# Editing a minibinder against enterobactin synthase component D

The target is enterobactin synthase component D from Paracoccaceae, or possibly one domain of it.

Target sequence: MEGKLLTKKDYSDFSRLVRALYPCHVAVGAADPGVATGSHMFHVEQMAVANAVPARQREFLAGRRAAAEAQRGLGYRAAPILMGDDRAPSWPKGLRGSISHAAGHCLAVVSDDPSVAALGIDIEERAPLPDEAAEAVLLPQERAWLSKEPESPVLARLIFSAKECAFKAQYPLTGQLFAFDIIEIQLDMPRNRFAACFRRPVGRFSQGASLEGRFLILPDLMVTAIAIPV

Starting binder, the first template: MRLDEEVVREMVRAVLAAAARFPGNYRLVRQLAKRRVRAYARRRGMDDDEVDDLIDRVAKFLVDRLDNGESPRSARRDVLRRLRR

This is the structural model for those sequences.
């Protein structure tokens, strides 16, 4: 029963909890790719995935419905969010945002707050990170920390989520794609916070620079959130 | 840079195998493919920077085609043809 805290109909409480993860003014939208809709608001978004398999189309378009809801939540008329050659969403001028999907849910966060340079969000199932992924993702110091924790394989997935979140947040600022060893995650479980620390220079971020994030753990899923200040 | 077709074939195999295990996880697929290919590519005279550049190009091309519903076999053939130019 409690393993299904978030139903396909009931995103209002989820969106409130996600919004609270950010230290700045944001709006959050959410959508279910499994829910059939009569038509999609923006033809250009449909055309962006017209050749994709149906499951990919539903996932993409649900993410764009979440993005439209988030834009309206800030008081804007929603605009289409297209995908660049680098597969990253292209936000309207003056907006920053991030989109993520997992566990049958799509989630978008958007802000027009001038103090915010970029946003990151990541959603993951509350489930173990598979061993092959853990070997590719985790740093020795992260493994050492995890070895002391009772829910180690699930917390490994939380570390993975934090790395994805940090990558998404920094990417609009630097344009750089890099491996999982470039960012070290330090979890602060009592405060539901994390630090994402650059182990090498990446664009404007020097070695040792840190992005500050927060996380939410629910019965079926986990969310990581970052806002990078100007 | 002159491309070694055998390294490209190994990269294609690595990307497709990782994508089957972890669909929708592009950065993870890329990382797993790199880990599988580096020792092989070094034996054939490629340094790690050359491998990183090549796998980024191969992985992006393959994932884009798979996302568009292309079969793995057709996507593999198109990558190999493109790189022979």
């Amino acid at each position: 029963m409690e393993g299904k805290l978030l139903t396909k109909k009931d995103y209002s409480d989820f969106s409130r909890l996600v919004r609270a993860l950010y230290p700045c003014h944001v709006a959050v939208g959410a959508a279910d790719p499994g829910v059939a809709t009569g038509s999609h608001m923006f033809h250009v978004e449909q055309m962006a995935v017209a050749n994709a398999v149906p499951a990919r189309q539903r996932e993409f378009l649900a993410g764009r419905r979440a993005a439209a809801e988030a834009q309206r939540g800030l008081g804007y008329r929603a605009a289409p969010i297209l995908m660049g050659d680098d597969r990253a969403p292209s936000w309207p001028k003056g907006l920053r945002g991030s989109i993520s999907h997992a566990a049958g849910h799509c989630l978008a966060v958007v802000s027009d707050d001038p103090s915010v340079a970029a946003l990151g969000i990541d959603i993951e199932e509350r489930a173990p990170l598979p061993d092959e992924a853990a070997e590719a993702v985790l740093l020795p110091q992260e493994r050492a920390w995890l070895s002391k924790e009772p829910e180690s394989p699930v917390l490994a997935r939380l570390i993975f989520s934090a790395k994805e979140c940090a990558f998404k947040a920094q990417y609009p600022l630097t344009g750089q794609l890099f491996a999982f060893d470039i960012i070290e995650i330090q979890l602060d479980m009592p405060r539901n916070r994390f630090a994402a620390c650059f182990r090498r220079p990446v664009g404007r971020f020097s070695q040792g620079a840190s992005l500050e994030g927060r996380f939410l753990i629910l019965p079926d899923l986990m969310v990581t959130a970052i806002a990078i200040p100007v | 840079m002159r491309l070694d077709e055998e390294v490209v074939r190994e990269m294609v195999r690595a990307v497709l195998a990782a994508a089957a295990r972890f669909p929708g996880n592009y950065r993870l697929v890329r990382q797993l493919a790199k880990r599988r290919v580096r020792a092989y590519a070094r034996r054939r005279g490629m340094d790690d920077d050359e491998v990183d550049d090549l796998i980024d190009r191969v992985a992006k091309f393959l994932v884009d085609r798979l996302d568009n519903g292309e079969s793995p076999r057709s996507a593999r053939r198109d990558v190999l043809r493109r790189l022979r130019r």

All structures and binding outcomes here are computed predictions, and none has been measured.

## 1. Gln31 to Asn

What happens to binding when the binder carries Gln31 to Asn?

Predicted binding deteriorates, so the template stays. In helix 2, Gln31 hydrogen-bonds to the backbone of target Ala136 and rests against target Ala136 and Phe180. Asparagine, one carbon shorter, keeps the bond but loses the Ala136 packing, and binder Arg27 and Arg30 lose touch with target Leu177. Glutamine's extra reach may matter.

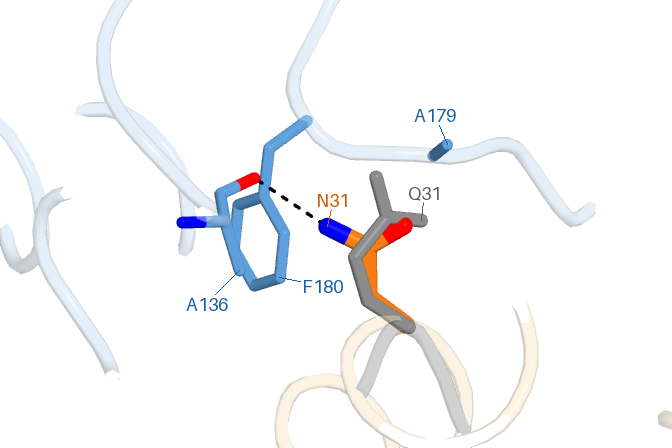
Gln31 to Asn, with the old side chain gray, the new one orange, and target Ala136, Ala179 and Phe180 blue. Only one of the repeated predictions is pictured each time, with dashes for its possible hydrogen bonds; the text counts only contacts that most of the models share.

## 2. Tyr26 to Phe, Arg27 to Pro, Arg30 to Tyr

Do these three helix 2 edits make a stronger binder?

No, it is predicted to be far weaker and is dropped. In the template, Arg27 forms a salt bridge with target Glu164, hydrogen-bonds to the backbone of target Phe178, and lies against target Phe167, Leu177 and Phe180. Binder Arg30 leans on that leucine, which Tyr26 only grazes. The design cannot be placed reliably on the target. Proline removes arginine's charge and may distort the helix, but its share of the loss is unknown.

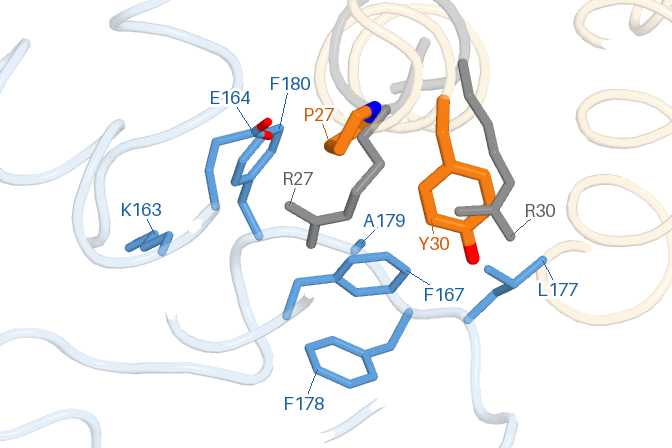
Arg27 to Pro and Arg30 to Tyr, with target Glu164, Phe167, Leu177 and Phe180.

## 3. Arg21 to Val, Lys60 to Leu, Asn68 to Lys

Is it fair to say that this design outperforms the template?

No, it is predicted to fall far short, and the template stands. Binder Arg21, in helix 1, pairs with target Glu132. In helix 3, Lys60 hydrogen-bonds to the backbone of target Asp85, and Asn68 touches target Asn51. Valine and leucine side chains cannot make those polar bonds, but with no dependable model of the new complex, the cause remains open.

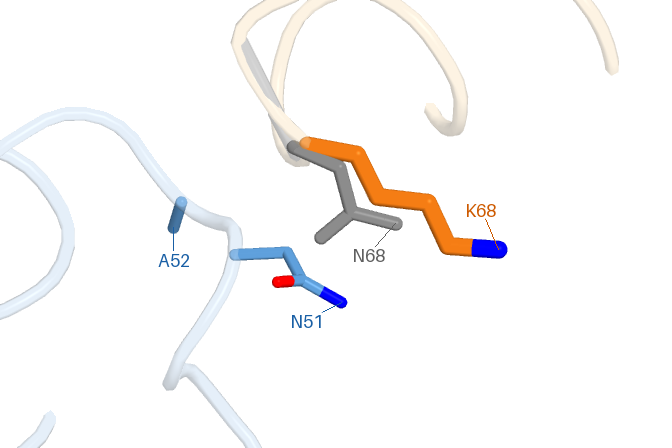
Asn68 to Lys, with target Asn51 and Ala52.

## 4. Asp64 to Asn

How does Asp64 to Asn affect recognition of the target?

Modelled recognition looks essentially the same, and the edit is not kept. The salt bridge from this helix 3 position to target Arg87 becomes a hydrogen bond, while binder Arg35 gains a salt bridge with target Glu135. A neutral partner may satisfy Arg87, or the new pair may compensate.

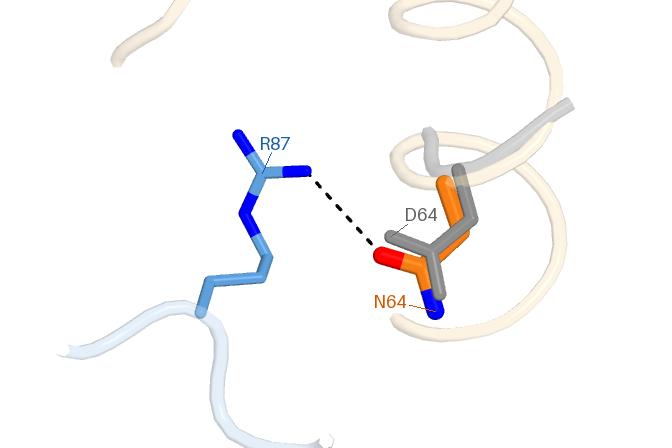
Asp64 to Asn, with target Arg87.

## 5. Arg30 to Met

Is Arg30 to Met an improvement over the template?

No, predicted binding is on par, so Arg30 stays. Methionine finds no lasting contact, and target Leu177 loses its packing with binder positions 27 and 30. Meanwhile, binder Leu28 reaches target Phe180 and binder Arg35 pairs with target Glu135. The Leu177 contacts appear replaceable.

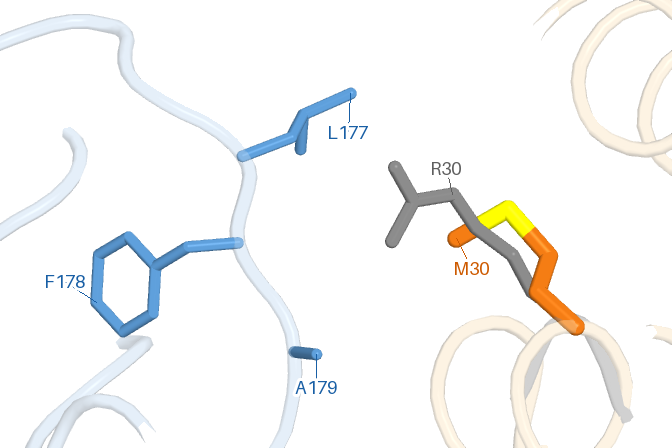
Arg30 to Met, with target Leu177, Phe178 and Ala179.

## 6. Arg21 to Lys, Arg27 to Phe, Arg30 to Gln

What happens to binding when these three arginines are replaced?

Computed binding deteriorates, and the template is retained. Binder Lys21 preserves the salt bridge to target Glu132, while Gln30 merely brushes target Leu177. Binder Phe27 sits against target Phe167, Phe178 and Phe180 but lacks arginine's salt bridge and hydrogen bond. Binder Gln31 also lets go of target Ala136. Aromatic packing may be a poor substitute for the lost polar bonds, though no edit is isolated.

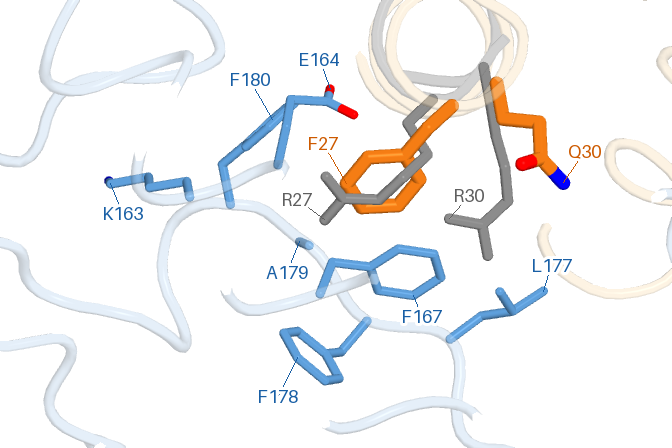
Arg27 to Phe and Arg30 to Gln, with target Glu164, Phe167, Leu177 and Phe180.

## 7. Gln31 to Tyr

Is the Gln31 to Tyr design a stronger binder?

No, it is predicted to be weaker and is set aside. Tyrosine keeps the packing against target Ala136 and Phe180 and adds Ala179, but loses the hydrogen bond to the Ala136 backbone. Asparagine makes the opposite trade in design 1, suggesting that glutamine suits this spot because it both bonds to and packs against that alanine.

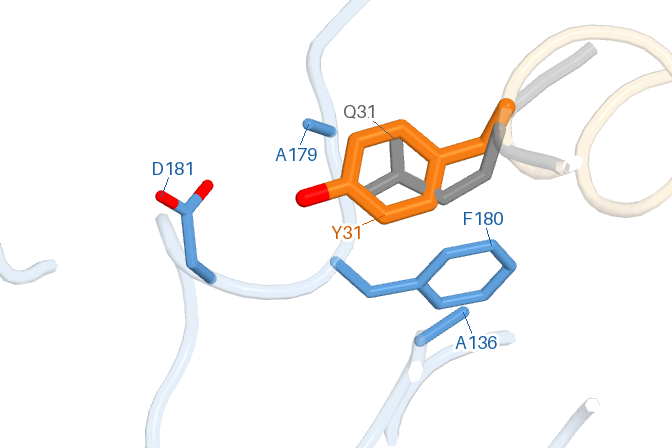
Gln31 to Tyr, with target Ala136, Ala179, Phe180 and Asp181.

## 8. Leu28 to Ile

Does Leu28 to Ile outperform the template?

No, it is expected to underperform, so leucine stays. Isoleucine keeps this helix 2 position against target Ala133 and adds target Phe180. Binder Arg35 gains a salt bridge with target Glu135, but binder Leu32 loses target Ala136. These mixed changes do not clearly explain the result. Isoleucine's branch near the backbone may suit the helix less well.

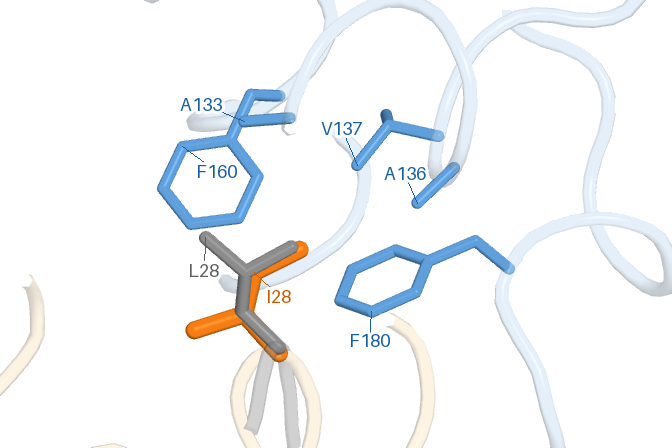
Leu28 to Ile, with target Ala133, Ala136 and Phe180.

## 9. Arg27 to Tyr, Arg30 to Trp, Gln31 to Pro

What do these three edits do to recognition?

Predicted recognition suffers greatly, and none is carried forward. The edits remove the side chains that bond to target Glu164 and to the target backbone at Phe178 and Ala136. No trustworthy bound arrangement emerges. Lost bonds, bulky rings and a proline within helix 2 could all contribute.

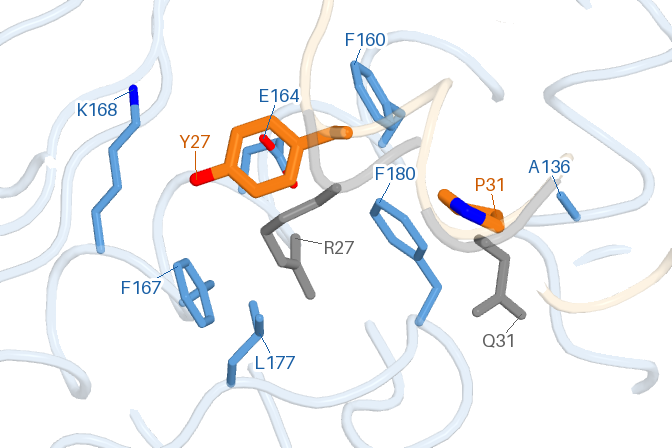
Arg27 to Tyr and Gln31 to Pro, laid onto the template's pose, with target Ala136, Glu164 and Phe180.

## 10. Asn68 to Asp

Does Asn68 to Asp improve on the template?

No, computed binding is about level, and the template is unchanged. Asp68 trades packing against target Asn51 for a backbone-to-backbone hydrogen bond with target Ala52 and a salt bridge with target Arg87. Binder Leu28 and Arg35 gain the same contacts as in design 5. Extra contacts alone do not guarantee a better prediction.

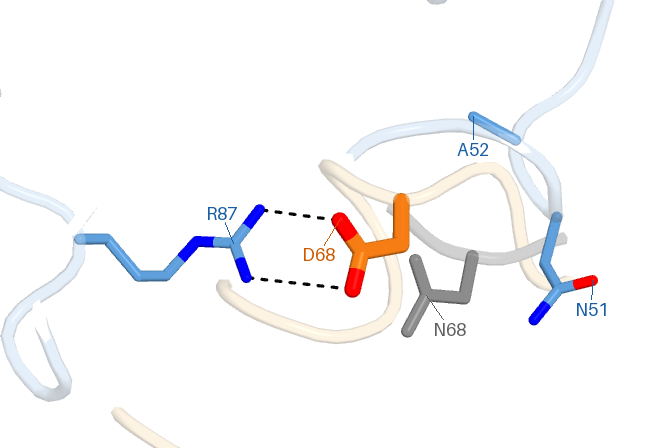
Asn68 to Asp, with target Asn51, Ala52 and Arg87.

## 11. Leu32 to Arg

What happens to binding when the binder carries Leu32 to Arg?

Predicted binding deteriorates sharply, and the edit is discarded. Leu32, in helix 2, nestles against target Glu132 and Ala136. Arginine might seem a good partner for the glutamate, yet the design finds no convincing position on the target. The site probably needs compact nonpolar packing that a long, charged side chain cannot supply.

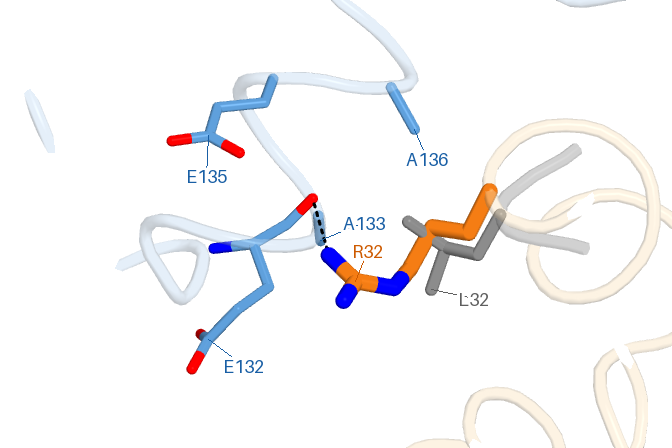
Leu32 to Arg, with target Glu132, Ala133, Glu135 and Ala136.

## 12. Arg27 to Gly

Does Arg27 to Gly make a stronger binder?

No, modelled binding is weaker, so arginine stays. Glycine hardly reaches target Glu164 and gives up arginine's bonds and packing. Binder Gln31 shifts its hydrogen bond from target Ala136 to Phe180, and binder Phe22 loses target Ala133, although binder Arg38 gains a salt bridge with target Asp181. This lone edit shows that Arg27 contributes, whether through its contacts or by supporting the helix better than flexible glycine.

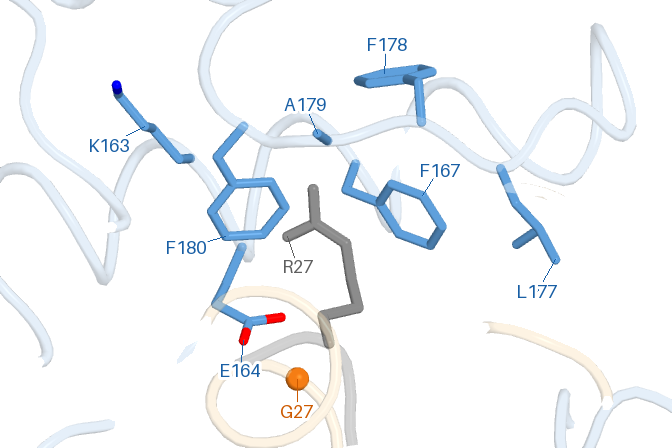
Arg27 to Gly, with target Glu164, Phe167, Phe178 and Phe180.

## 13. Arg27 to Lys, Leu28 to Phe, Asp64 to Glu

Does this combination outperform the template?

No, it is predicted to bind far more weakly and is dropped. The original residues meet target Glu164, Ala133 and Arg87, respectively, but the new complex is too uncertain to read. Although every charge is preserved, lysine lacks arginine's broad hydrogen-bonding tip, and phenylalanine may crowd leucine's space. Neither explanation is tested alone.

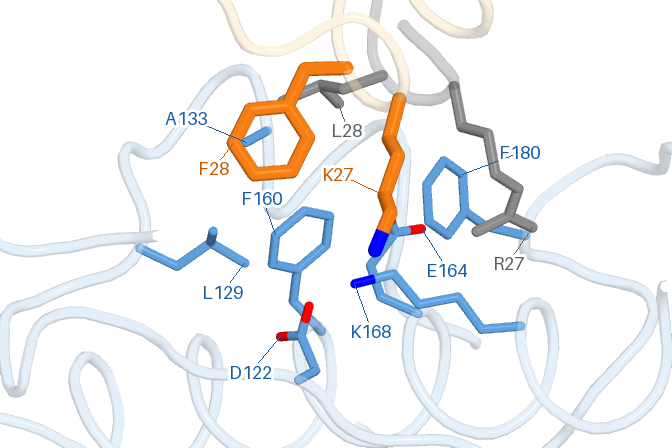
Arg27 to Lys and Leu28 to Phe, laid onto the template's pose, with target Ala133, Phe160 and Glu164.

## 14. Asn25 to Tyr

How does Asn25 to Tyr affect recognition of the target?

Predicted recognition improves, and this design becomes the template. Asn25, in the loop before helix 2, only skims target Phe160. Tyrosine presses against target Phe160 and Glu124 and hydrogen-bonds to the glutamate. A large ring tipped with a hydroxyl seems well matched to this partly aromatic, partly acidic patch.

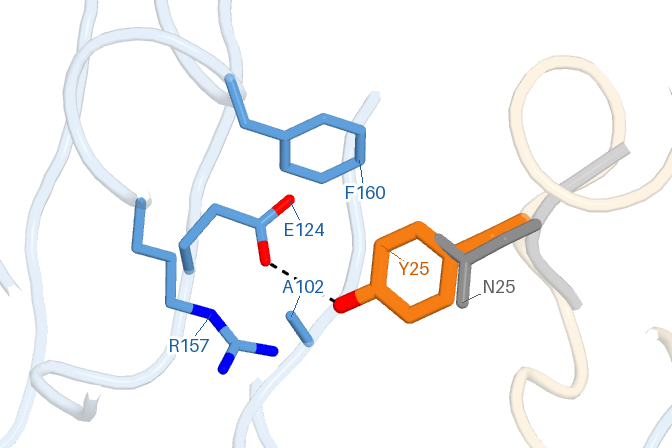
Asn25 to Tyr, with target Ala102, Glu124, Arg157 and Phe160.

## 15. Asp56 to Gly, Asp64 to Glu, Asp67 to Glu

Are these helix 3 edits an improvement over the template carrying Tyr25?

Yes, predicted binding improves, and all three are kept. Binder Asp56 scarcely meets target Leu177, and Gly56 has no stable contact. Binder Glu64 lies against target Arg87 without aspartate's salt bridge. Binder Glu67 repeats what Asp67 does in this template: a backbone-to-backbone hydrogen bond with target Val53, packing against target Arg56, and salt bridges with target Arg56 and Arg87. The contacts do not explain the gain, and no single edit can take the credit.

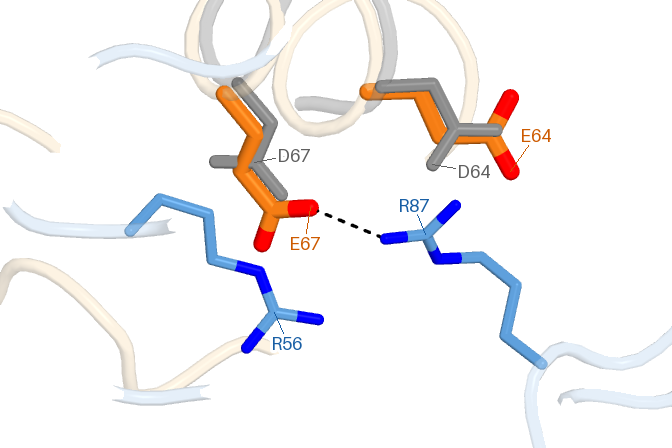
Asp67 to Glu and Asp64 to Glu, with target Arg56 and Arg87.

## What the target wants from a binder

Design 15 is the best overall. It carries Asn25 to Tyr, Asp56 to Gly, Asp64 to Glu and Asp67 to Glu, has a confidently modelled interface, and is predicted to bind far better than the starting binder.

Final sequence: MRLDEEVVREMVRAVLAAAARFPGYYRLVRQLAKRRVRAYARRRGMDDDEVDDLIGRVAKFLVERLENGESPRSARRDVLRRLRR

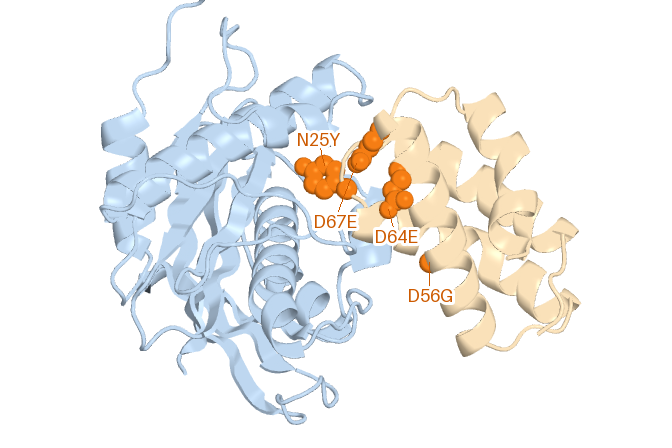
The final complex, with the target pale blue, the binder pale orange, and side chains that differ from the start as orange spheres.

The predictions favor an interface centred on binder helix 2. Arg27 pairs with target Glu164 while packing among nonpolar neighbors, and Gln31 both touches target Ala136 and bonds to its backbone. Leucines at 28 and 32 cover target Ala133, Ala136 and Phe160, with binder Arg35 alongside at target Glu135. In the preceding loop, tyrosine at 25 is favored for reaching target Glu124 and Phe160.

On one flank, binder Arg21 offers a positive charge to target Glu132, and Phe22 rests on target Pro130 and Ala133, though neither is edited alone. On the other, binder glutamates 64 and 67 face the basic patch of target Arg56 and Arg87, and are favored as a set with Gly56. Binder positions 30, 64 and 68 each tolerate the single edit tried.

The predictions argue against removing the binder's Arg27, resizing Gln31, or putting isoleucine at 28 or arginine at 32. Proline in helix 2 also looks risky, though that evidence comes only from combined edits.